# Side-chain replacements in a nanobody against an AfsR/SARP family regulator

The target is an AfsR/SARP family transcriptional regulator from an unclassified Streptomyces, possibly just one domain of it.

Target sequence: MEHEESLRFEILGPLRATLGPSELDLGFPQQRALLALLLVRAGRPVPAGEIVAVLSSEGAAPSAMNVVRRYVGSLRRLLEPGLPPRAPGRRLSRGADGYRLEAAEDEVDSAQIQGSDQAGQA

Starting nanobody, numbered sequentially rather than by an antibody scheme: QVQLQESGGGLVQAGGSLRLSCAASGYIRYFLFMGWYRQAPGKEREFVAAILSAGRTFYADSVKGRFTISRDNAKNTVYLQMNSLKPEDTAVYYCAALVVLPDLVYYWGQGTQVTVSS

Backbone model:
């Protein structure tokens, strides 16, 4: 409670995210795809135009950026509970170069898909 | 739709090597990763190795140090170099890819048999 809950991701099997003991409900298909895209790029910004190009299959609407912002907001609420409305995310942030998800290497597929982690590092 | 075609399986003696290939074709919007899974008779399919679109690789503990995954982006092809093979590596090896369409979709190849004799 006094420390932030541990956040873990699995992408090599079904996409999953857990915060402490709780598995998160990752929502609609495009929101799940956004999370997956950010995870494979963890620590690096993904330009908003690239997000639109990947997630918008055909005939992207002029308001596609509004859709991306809504998905980002939803993911922030899931991954960083307790953030005030409209607060910038610490895990999922926006900068000049796009959106970035901060996830350490040991937070992605560290526990289950790779078998036992013999280094014991999380 | 995406189609995955494996090749390179076969029979090899323990201690030997094989190289599996998986070529992806069809409509490919965006690969998140490509990888290999295997299934021995009477067992559950298990993860072997994967390479993410950004180049990071993952390996099951049972194959670390012996198997190497690599990718040729120009050909949309991944390879699994399998060295120091053991009878326990005997399985059908499946290529897998995670793509965006716009949902997350896993594609699987038909599998290629690898048999390691002692």

All structures here are computed, and all binding outcomes are predictions drawn from them, not measurements.

## Leu32Lys

Problem: Leu32, in the nanobody's CDR1, rests against target Ala36, Leu37 and Val40. Predict the consequence of Leu32Lys for target engagement.

Solution: Probably far weaker engagement, so the starting design remains the parent. The candidate cannot be placed reliably on the target, likely because this nonpolar patch offers nothing to compensate for burying a charge.

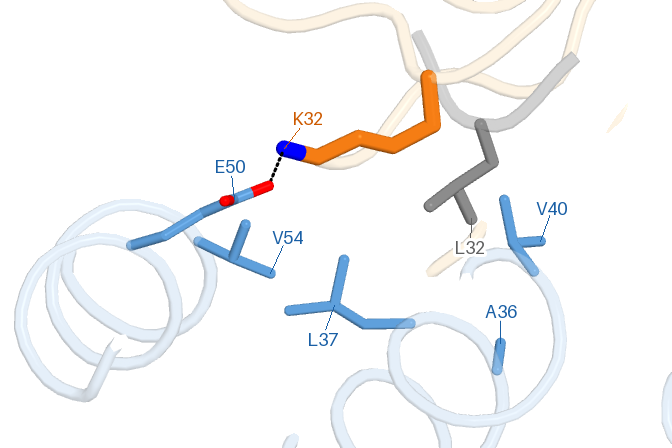
Leu32Lys with target Ala36, Leu37 and Val40; in all close-ups the old side chain is gray, the new one orange and the target's residues blue. Here and below, any dashes link polar atoms that lie close in one sampled model; the description keeps to bonds found in a majority of the models.

## Ala54Ser

Problem: Ala54 in CDR2 grazes target Val40, Arg41 and Arg44. Would Ala54Ser be expected to raise or lower binding relative to the parent?

Solution: Neither; binding likely stays about the same, and alanine is kept. Serine hydrogen-bonds to the target's Val40 backbone and binder Arg56 gains a salt bridge with target Glu105, while binder Leu98 loses target Ile11. Exposed polar bonds may gain little over bonds to water.

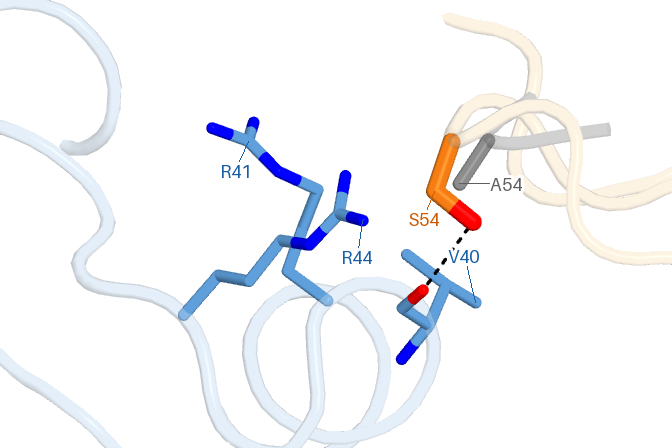
Ala54Ser with target Val40, Arg41 and Arg44.

## Tyr30His

Problem: Tyr30 in CDR1 lies against target Leu37 and Val54. Is predicted binding enhanced by Tyr30His?

Solution: No, it is diminished, and the parent stands. No dependable complex emerges. The smaller, more polar ring may cover these aliphatic residues less well than this parent requires.

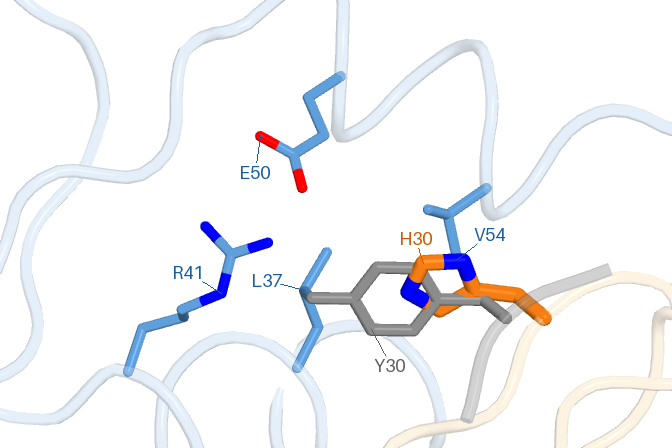
Tyr30His with target Leu37 and Val54.

## Tyr30Asn

Problem: Predict the consequence of Tyr30Asn, which puts a short amide in place of that same ring against target Leu37 and Val54.

Solution: Probably weaker engagement, so tyrosine stays. The binding arrangement is again uncertain. Both replacements suggest that the starting design relies on nonpolar contact here.

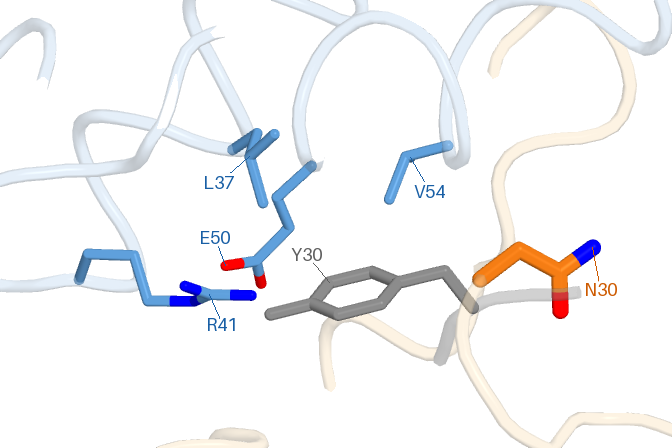
Tyr30Asn with target Leu37 and Val54.

## Val100Ile

Problem: Val100 in CDR3 touches target Val54. Should we expect Val100Ile to raise or lower binding?

Solution: Raise it, most likely, and this candidate becomes the parent. Isoleucine keeps target Val54 and also reaches Ala33 and Leu55. Its extra carbon plausibly fills spare hydrophobic space while preserving valine's branched shape.

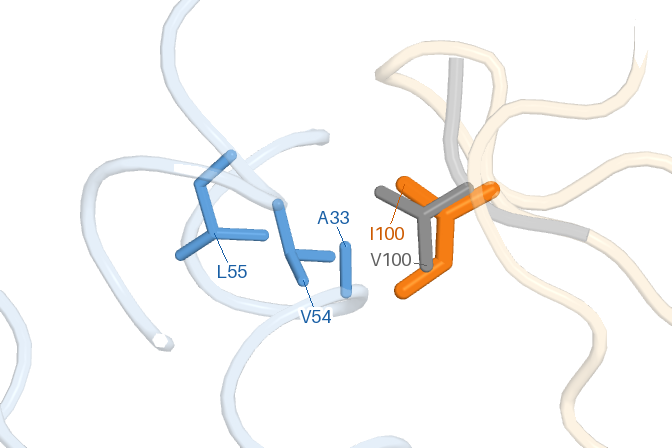
Val100Ile with target Ala33, Val54 and Leu55.

## Arg29Tyr, Leu32Pro and Leu52Glu

Problem: In CDR1, Arg29 touches target Val54 and hydrogen-bonds to the backbone there and at Ser56, while Leu32 covers target Ala36, Leu37 and Val40. Leu52 in CDR2 also meets Val40. Do Arg29Tyr, Leu32Pro and Leu52Glu enhance modeled binding?

Solution: No, it is greatly diminished, and none is kept. The model finds no trustworthy fit. Proline may distort CDR1, and glutamate brings charge to a nonpolar contact, but their effects cannot be separated from the loss of arginine.

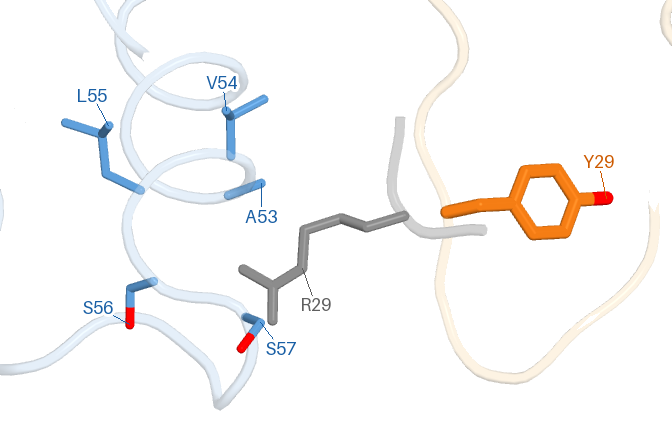
Arg29Tyr with target Val54, Leu55 and Ser56.

## Ala50Leu, Leu98Gly and Pro102Ala

Problem: Ala50 in CDR2 brushes target Leu12. In CDR3, Leu98 contacts target Ile11, and Pro102 skims target Gln30, Ala33 and Leu55. Predict the consequence of Ala50Leu, Leu98Gly and Pro102Ala.

Solution: Probably far weaker engagement; the parent is unchanged. With no reliable complex to inspect, crowding by the new leucine and a loosened CDR3 are both possible causes.

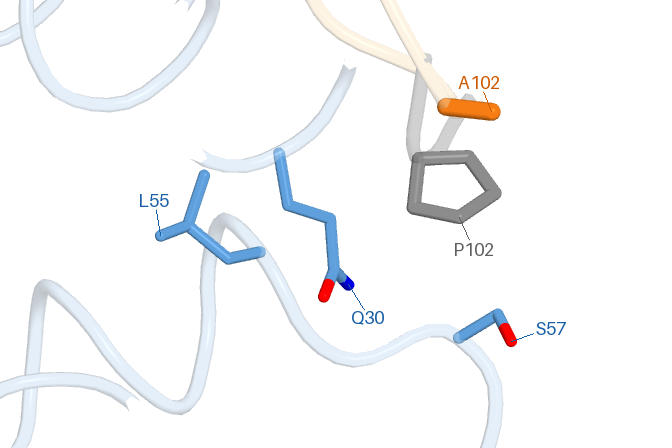
Pro102Ala with target Gln30, Leu55 and Ser57.

## Phe33Tyr, Pro102Gly and Asp103Glu

Problem: Phe33 in CDR1 sits against target Ile11 and Leu12. In CDR3, Pro102 skims target Gln30, Ala33 and Leu55, and Asp103 meets target Pro29. Would Phe33Tyr, Pro102Gly and Asp103Glu be expected to raise or lower binding?

Solution: Raise it, most likely, and all three carry forward. Tyrosine keeps the ring contacts and adds hydrogen bonds to the target backbone at Ile11 and Leu12. Glycine remains marginal, and glutamate still meets Pro29. Binder Phe58 gains target Val108, while binder Arg29 loses its bond to Val54, Leu98 loses Ile11 and Ile100 loses Leu55. The new hydroxyl is an appealing explanation, but it is not tested alone.

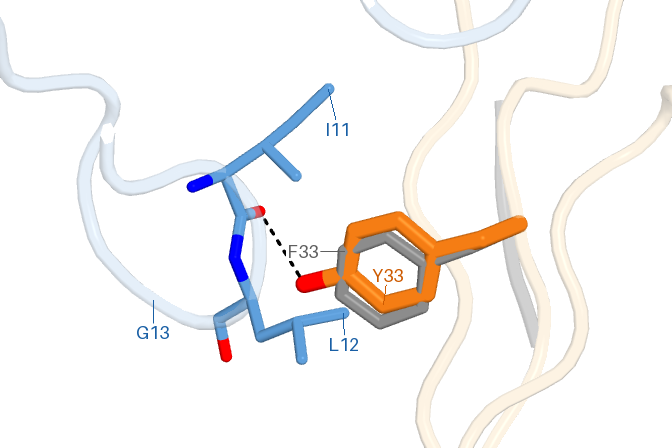
Phe33Tyr with target Ile11, Leu12 and Gly13.

## Phe58Asn, Ile100Thr and Gly102Ala

Problem: Phe58 in CDR2 covers target Leu12, Val108 and Asp109. In CDR3, Ile100 contacts target Ala33 and Val54, and Gly102 lightly touches that region. Is predicted binding enhanced by Phe58Asn, Ile100Thr and Gly102Ala?

Solution: No, it falls sharply, and the candidate is dropped. Its placement is unresolved. Shrinking two hydrophobic side chains into polar ones probably sacrifices buried surface, though alanine may also contribute.

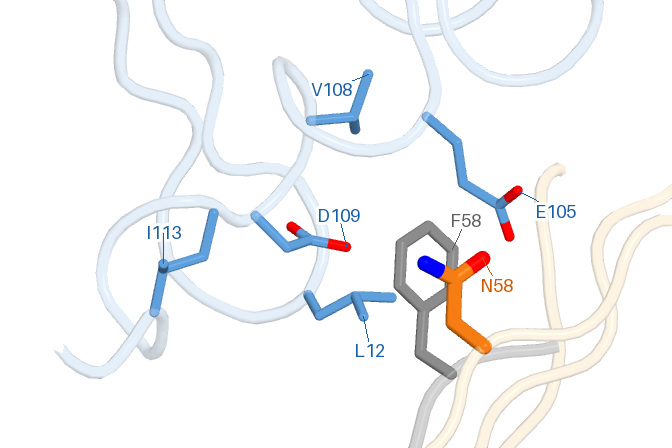
Phe58Asn with target Leu12, Val108 and Asp109.

## Tyr30Asn in the Tyr33 parent

Problem: In the current parent, CDR1's Tyr30 contacts only target Val54. Predict the consequence of Tyr30Asn now.

Solution: Probably little change in engagement, and the parent is retained. Asparagine makes no lasting contact, and binder Tyr106 stops resting against target Gly13. The same replacement was unfavorable earlier, so the intervening changes may have reduced reliance on this ring.

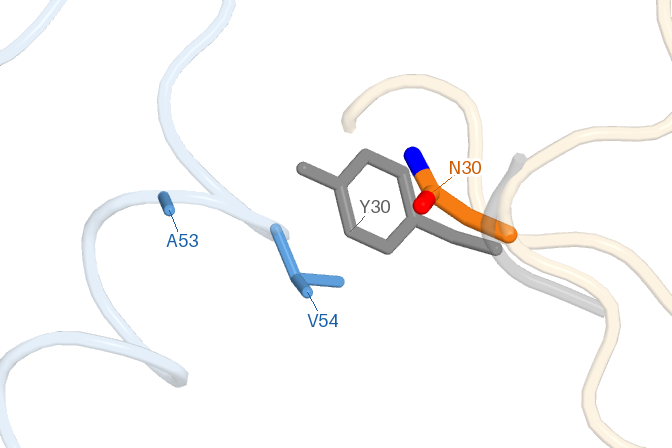
Tyr30Asn with target Ala53 and Val54.

## Tyr106Arg

Problem: Tyr106 in CDR3 lies against target Gly13 and hydrogen-bonds to the backbone of Gly13 and Leu15. Would you expect Tyr106Arg to raise or lower binding?

Solution: Raise it, most likely, giving a new parent. Arginine retains only the hydrogen bond to Gly13. A flexible donor may suit exposed backbone carbonyls, but the contacts do not explain the gain.

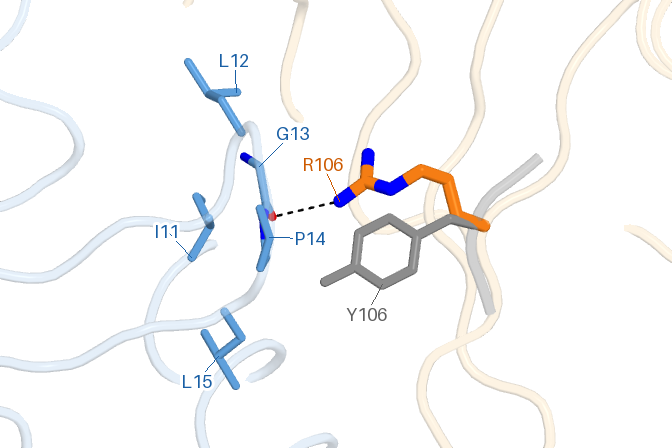
Tyr106Arg with target Gly13, Pro14 and Leu15.

## Arg29Ser

Problem: Arg29 in CDR1 now has no persistent contact with the target. Does Arg29Ser enhance predicted binding?

Solution: No, it is essentially unaltered, and arginine stays. Serine makes no stable contact either, suggesting that this position now lies outside the working interface.

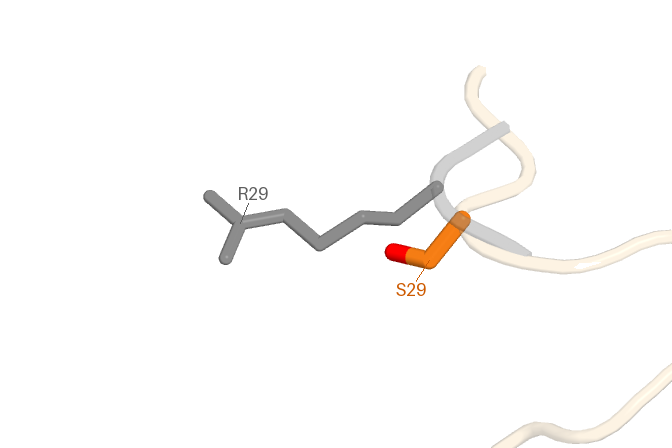
Arg29Ser, with no target residue near enough to draw.

## Leu32Tyr, Tyr33Phe and Ser53Thr

Problem: In CDR1, Leu32 covers target Ala36, Leu37 and Val40, and Tyr33 both touches and hydrogen-bonds to target Ile11 and Leu12. Ser53 in CDR2 grazes target Val40. Predict the consequence of Leu32Tyr, Tyr33Phe and Ser53Thr.

Solution: Probably far weaker engagement, so the parent stands. Tyr32 loses Ala36, Phe33 keeps only its nonpolar contact with Leu12, and Thr53 has no regular partner. Binder Tyr30, Phe58 and Glu103 lose target Leu37, Val108 and Pro29, respectively. Binder Ile100 gains target Leu37, and Gly102 and Arg106 form hydrogen bonds to the target backbone at Val54 and Leu12. The bulky ring at 32 and the missing hydroxyl at 33 may together shift the fit.

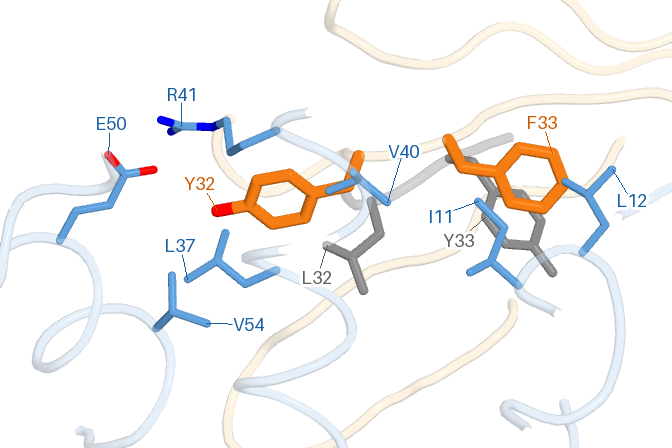
Leu32Tyr and Tyr33Phe with target Ile11, Leu12, Leu37 and Val40.

## Val105His

Problem: Val105 in CDR3 has no consistent target partner. Would Val105His be expected to raise or lower binding?

Solution: Neither, most likely, and valine is kept. Histidine also finds no partner, so this side chain probably points away from the target.

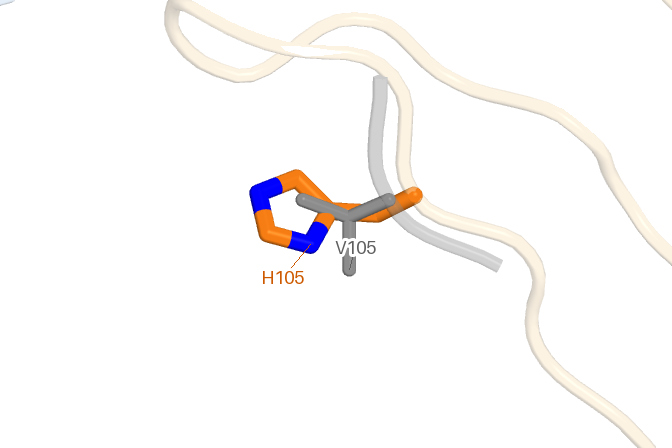
Val105His, with no target residue within drawing range.

## Tyr30Asn, Phe31Ile and Ala54Thr

Problem: In this parent, CDR1's Tyr30 touches target Leu37 and Val54 and hydrogen-bonds to Arg41. Its neighbor Phe31 makes no lasting contact, and Ala54 in CDR2 brushes target Val40. Is predicted binding enhanced by Tyr30Asn, Phe31Ile and Ala54Thr?

Solution: Yes, it is enhanced, and all three enter the parent. Asn30 keeps only Val54, Ile31 stays unengaged, and Thr54 skims target Val40, Arg41 and Arg44. These contacts do not account for the improvement, and no single replacement can take the credit.

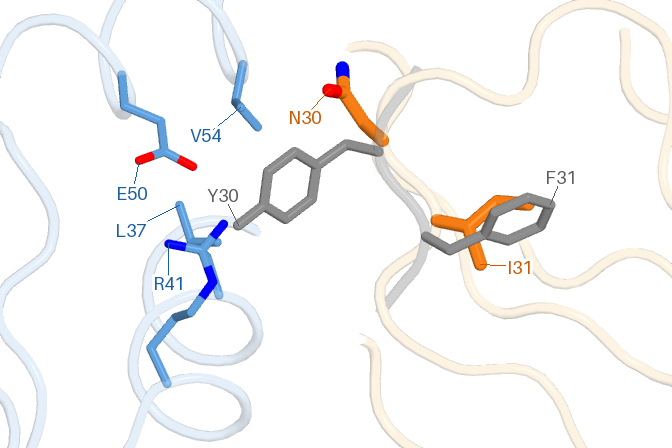
Tyr30Asn and Phe31Ile with target Leu37, Arg41 and Val54.

## Arg106Pro

Problem: Arg106 in CDR3 hydrogen-bonds to the target's Gly13 backbone. Predict the consequence of Arg106Pro.

Solution: Probably weaker engagement, so arginine remains. Proline merely grazes target Ala122, and binder Leu104 loses target Arg32. Unlike tyrosine and arginine, proline cannot donate a hydrogen bond, and its rigidity may also bend the loop.

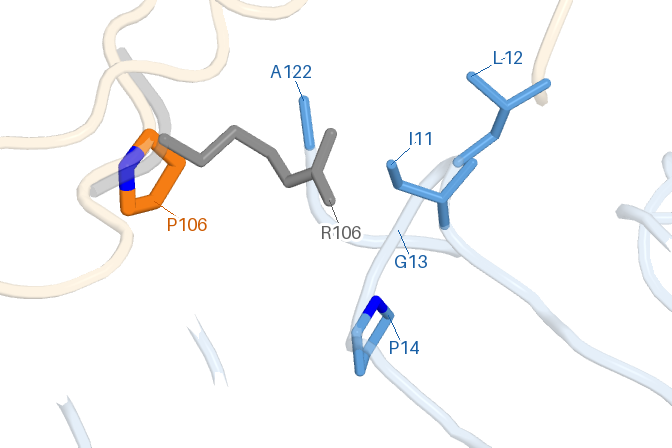
Arg106Pro with target Gly13, Pro14 and Ala122.

## Leu98Phe

Problem: Leu98 in CDR3 now only brushes target Ile11. Should Leu98Phe be expected to raise or lower binding?

Solution: Lower it, most likely, and leucine stays. Phenylalanine touches Ile11 just as faintly, leaving the decline unexplained by contacts. The ring may fit poorly at the base of the loop.

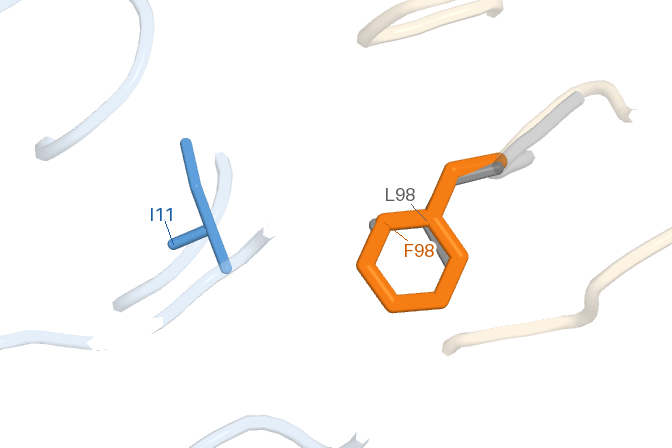
Leu98Phe with target Ile11.

## Tyr33Phe, Leu52Phe and Ile100Arg

Problem: Tyr33 in CDR1 holds target Ile11 and Leu12 through ring contacts and hydrogen bonds. Leu52 in CDR2 meets target Val40, and Ile100 in CDR3 meets target Ala33 and Val54. Do Tyr33Phe, Leu52Phe and Ile100Arg enhance modeled binding?

Solution: No, it is greatly diminished, and the parent stands. No credible complex forms. Arginine in a hydrophobic site is a likely liability, though the lost hydroxyl and the added bulk at 52 could also matter.

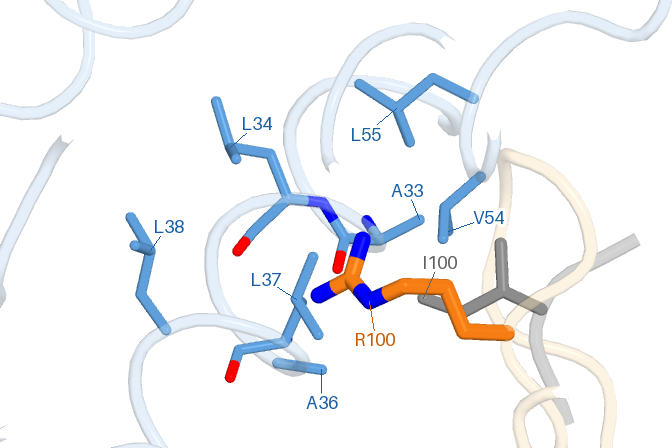
Ile100Arg, overlaid on the parent's pose, with target Ala33, Leu37, Val54 and Leu55.

## Leu32Thr, Arg56Lys and Leu98Trp

Problem: Leu32 in CDR1 covers target Ala36, Leu37 and Val40, Arg56 in CDR2 lies along target Glu105, and Leu98 in CDR3 brushes target Ile11. Predict the consequence of Leu32Thr, Arg56Lys and Leu98Trp.

Solution: Probably far weaker engagement, and none is adopted. The model settles on no clear arrangement. Threonine may underfill the nonpolar patch and tryptophan may crowd the loop, while lysine's share is unknown.

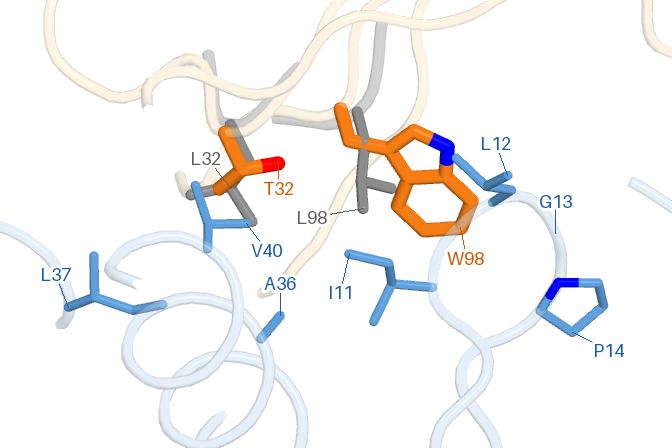
Leu32Thr and Leu98Trp with target Ile11, Ala36, Leu37 and Val40.

## What the predictions favor

The best design carries Tyr30Asn, Phe31Ile, Phe33Tyr, Ala54Thr, Val100Ile, Pro102Gly, Asp103Glu and Tyr106Arg. It is predicted to bind far better than the starting nanobody, with a confidently modeled interface.

Final sequence: QVQLQESGGGLVQAGGSLRLSCAASGYIRNILYMGWYRQAPGKEREFVAAILSTGRTFYADSVKGRFTISRDNAKNTVYLQMNSLKPEDTAVYYCAALVILGELVRYWGQGTQVTVSS

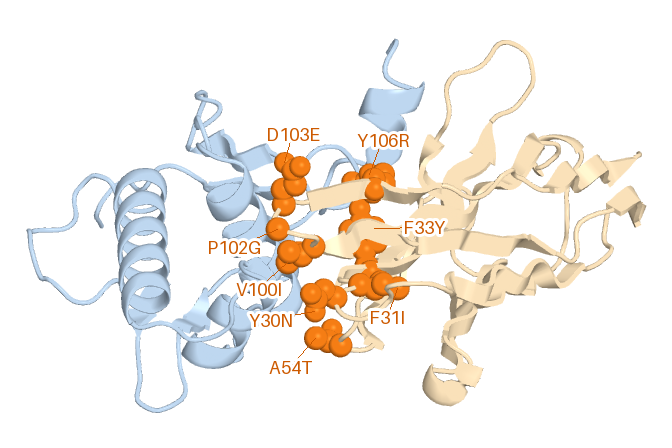
The whole final complex, with the target pale blue, the binder pale orange and side chains that differ from the start as orange spheres.

Against the target's helices, the predictions favor aliphatic side chains of moderate size. Binder Leu32 covers Ala36, Leu37 and Val40, Leu52 meets Val40, and Ile100 reaches Ala33 and Val54. Binder Leu104, never varied, spans target Leu15, Arg32, Ala33 and Ala36.

Along the target loop from Ile11 to Gly13, they favor rings and hydrogen-bond donors. Binder Tyr33, framework Tyr37 and Arg106 bond to its backbone, while framework Phe47 and CDR2's Phe58 cover target Leu12. At the edges, binder Arg56 meets target Glu105, and Glu103 meets target Pro29.

Binder positions 29 and 105 appear tolerant in the later parents, and position 30 depends on context. The predictions disfavor charge at 32, proline at 106 and phenylalanine at 98. Combined replacements also caution against polar residues at 52, 58 or 100, a different size at 32, and removing the hydroxyl of Tyr33.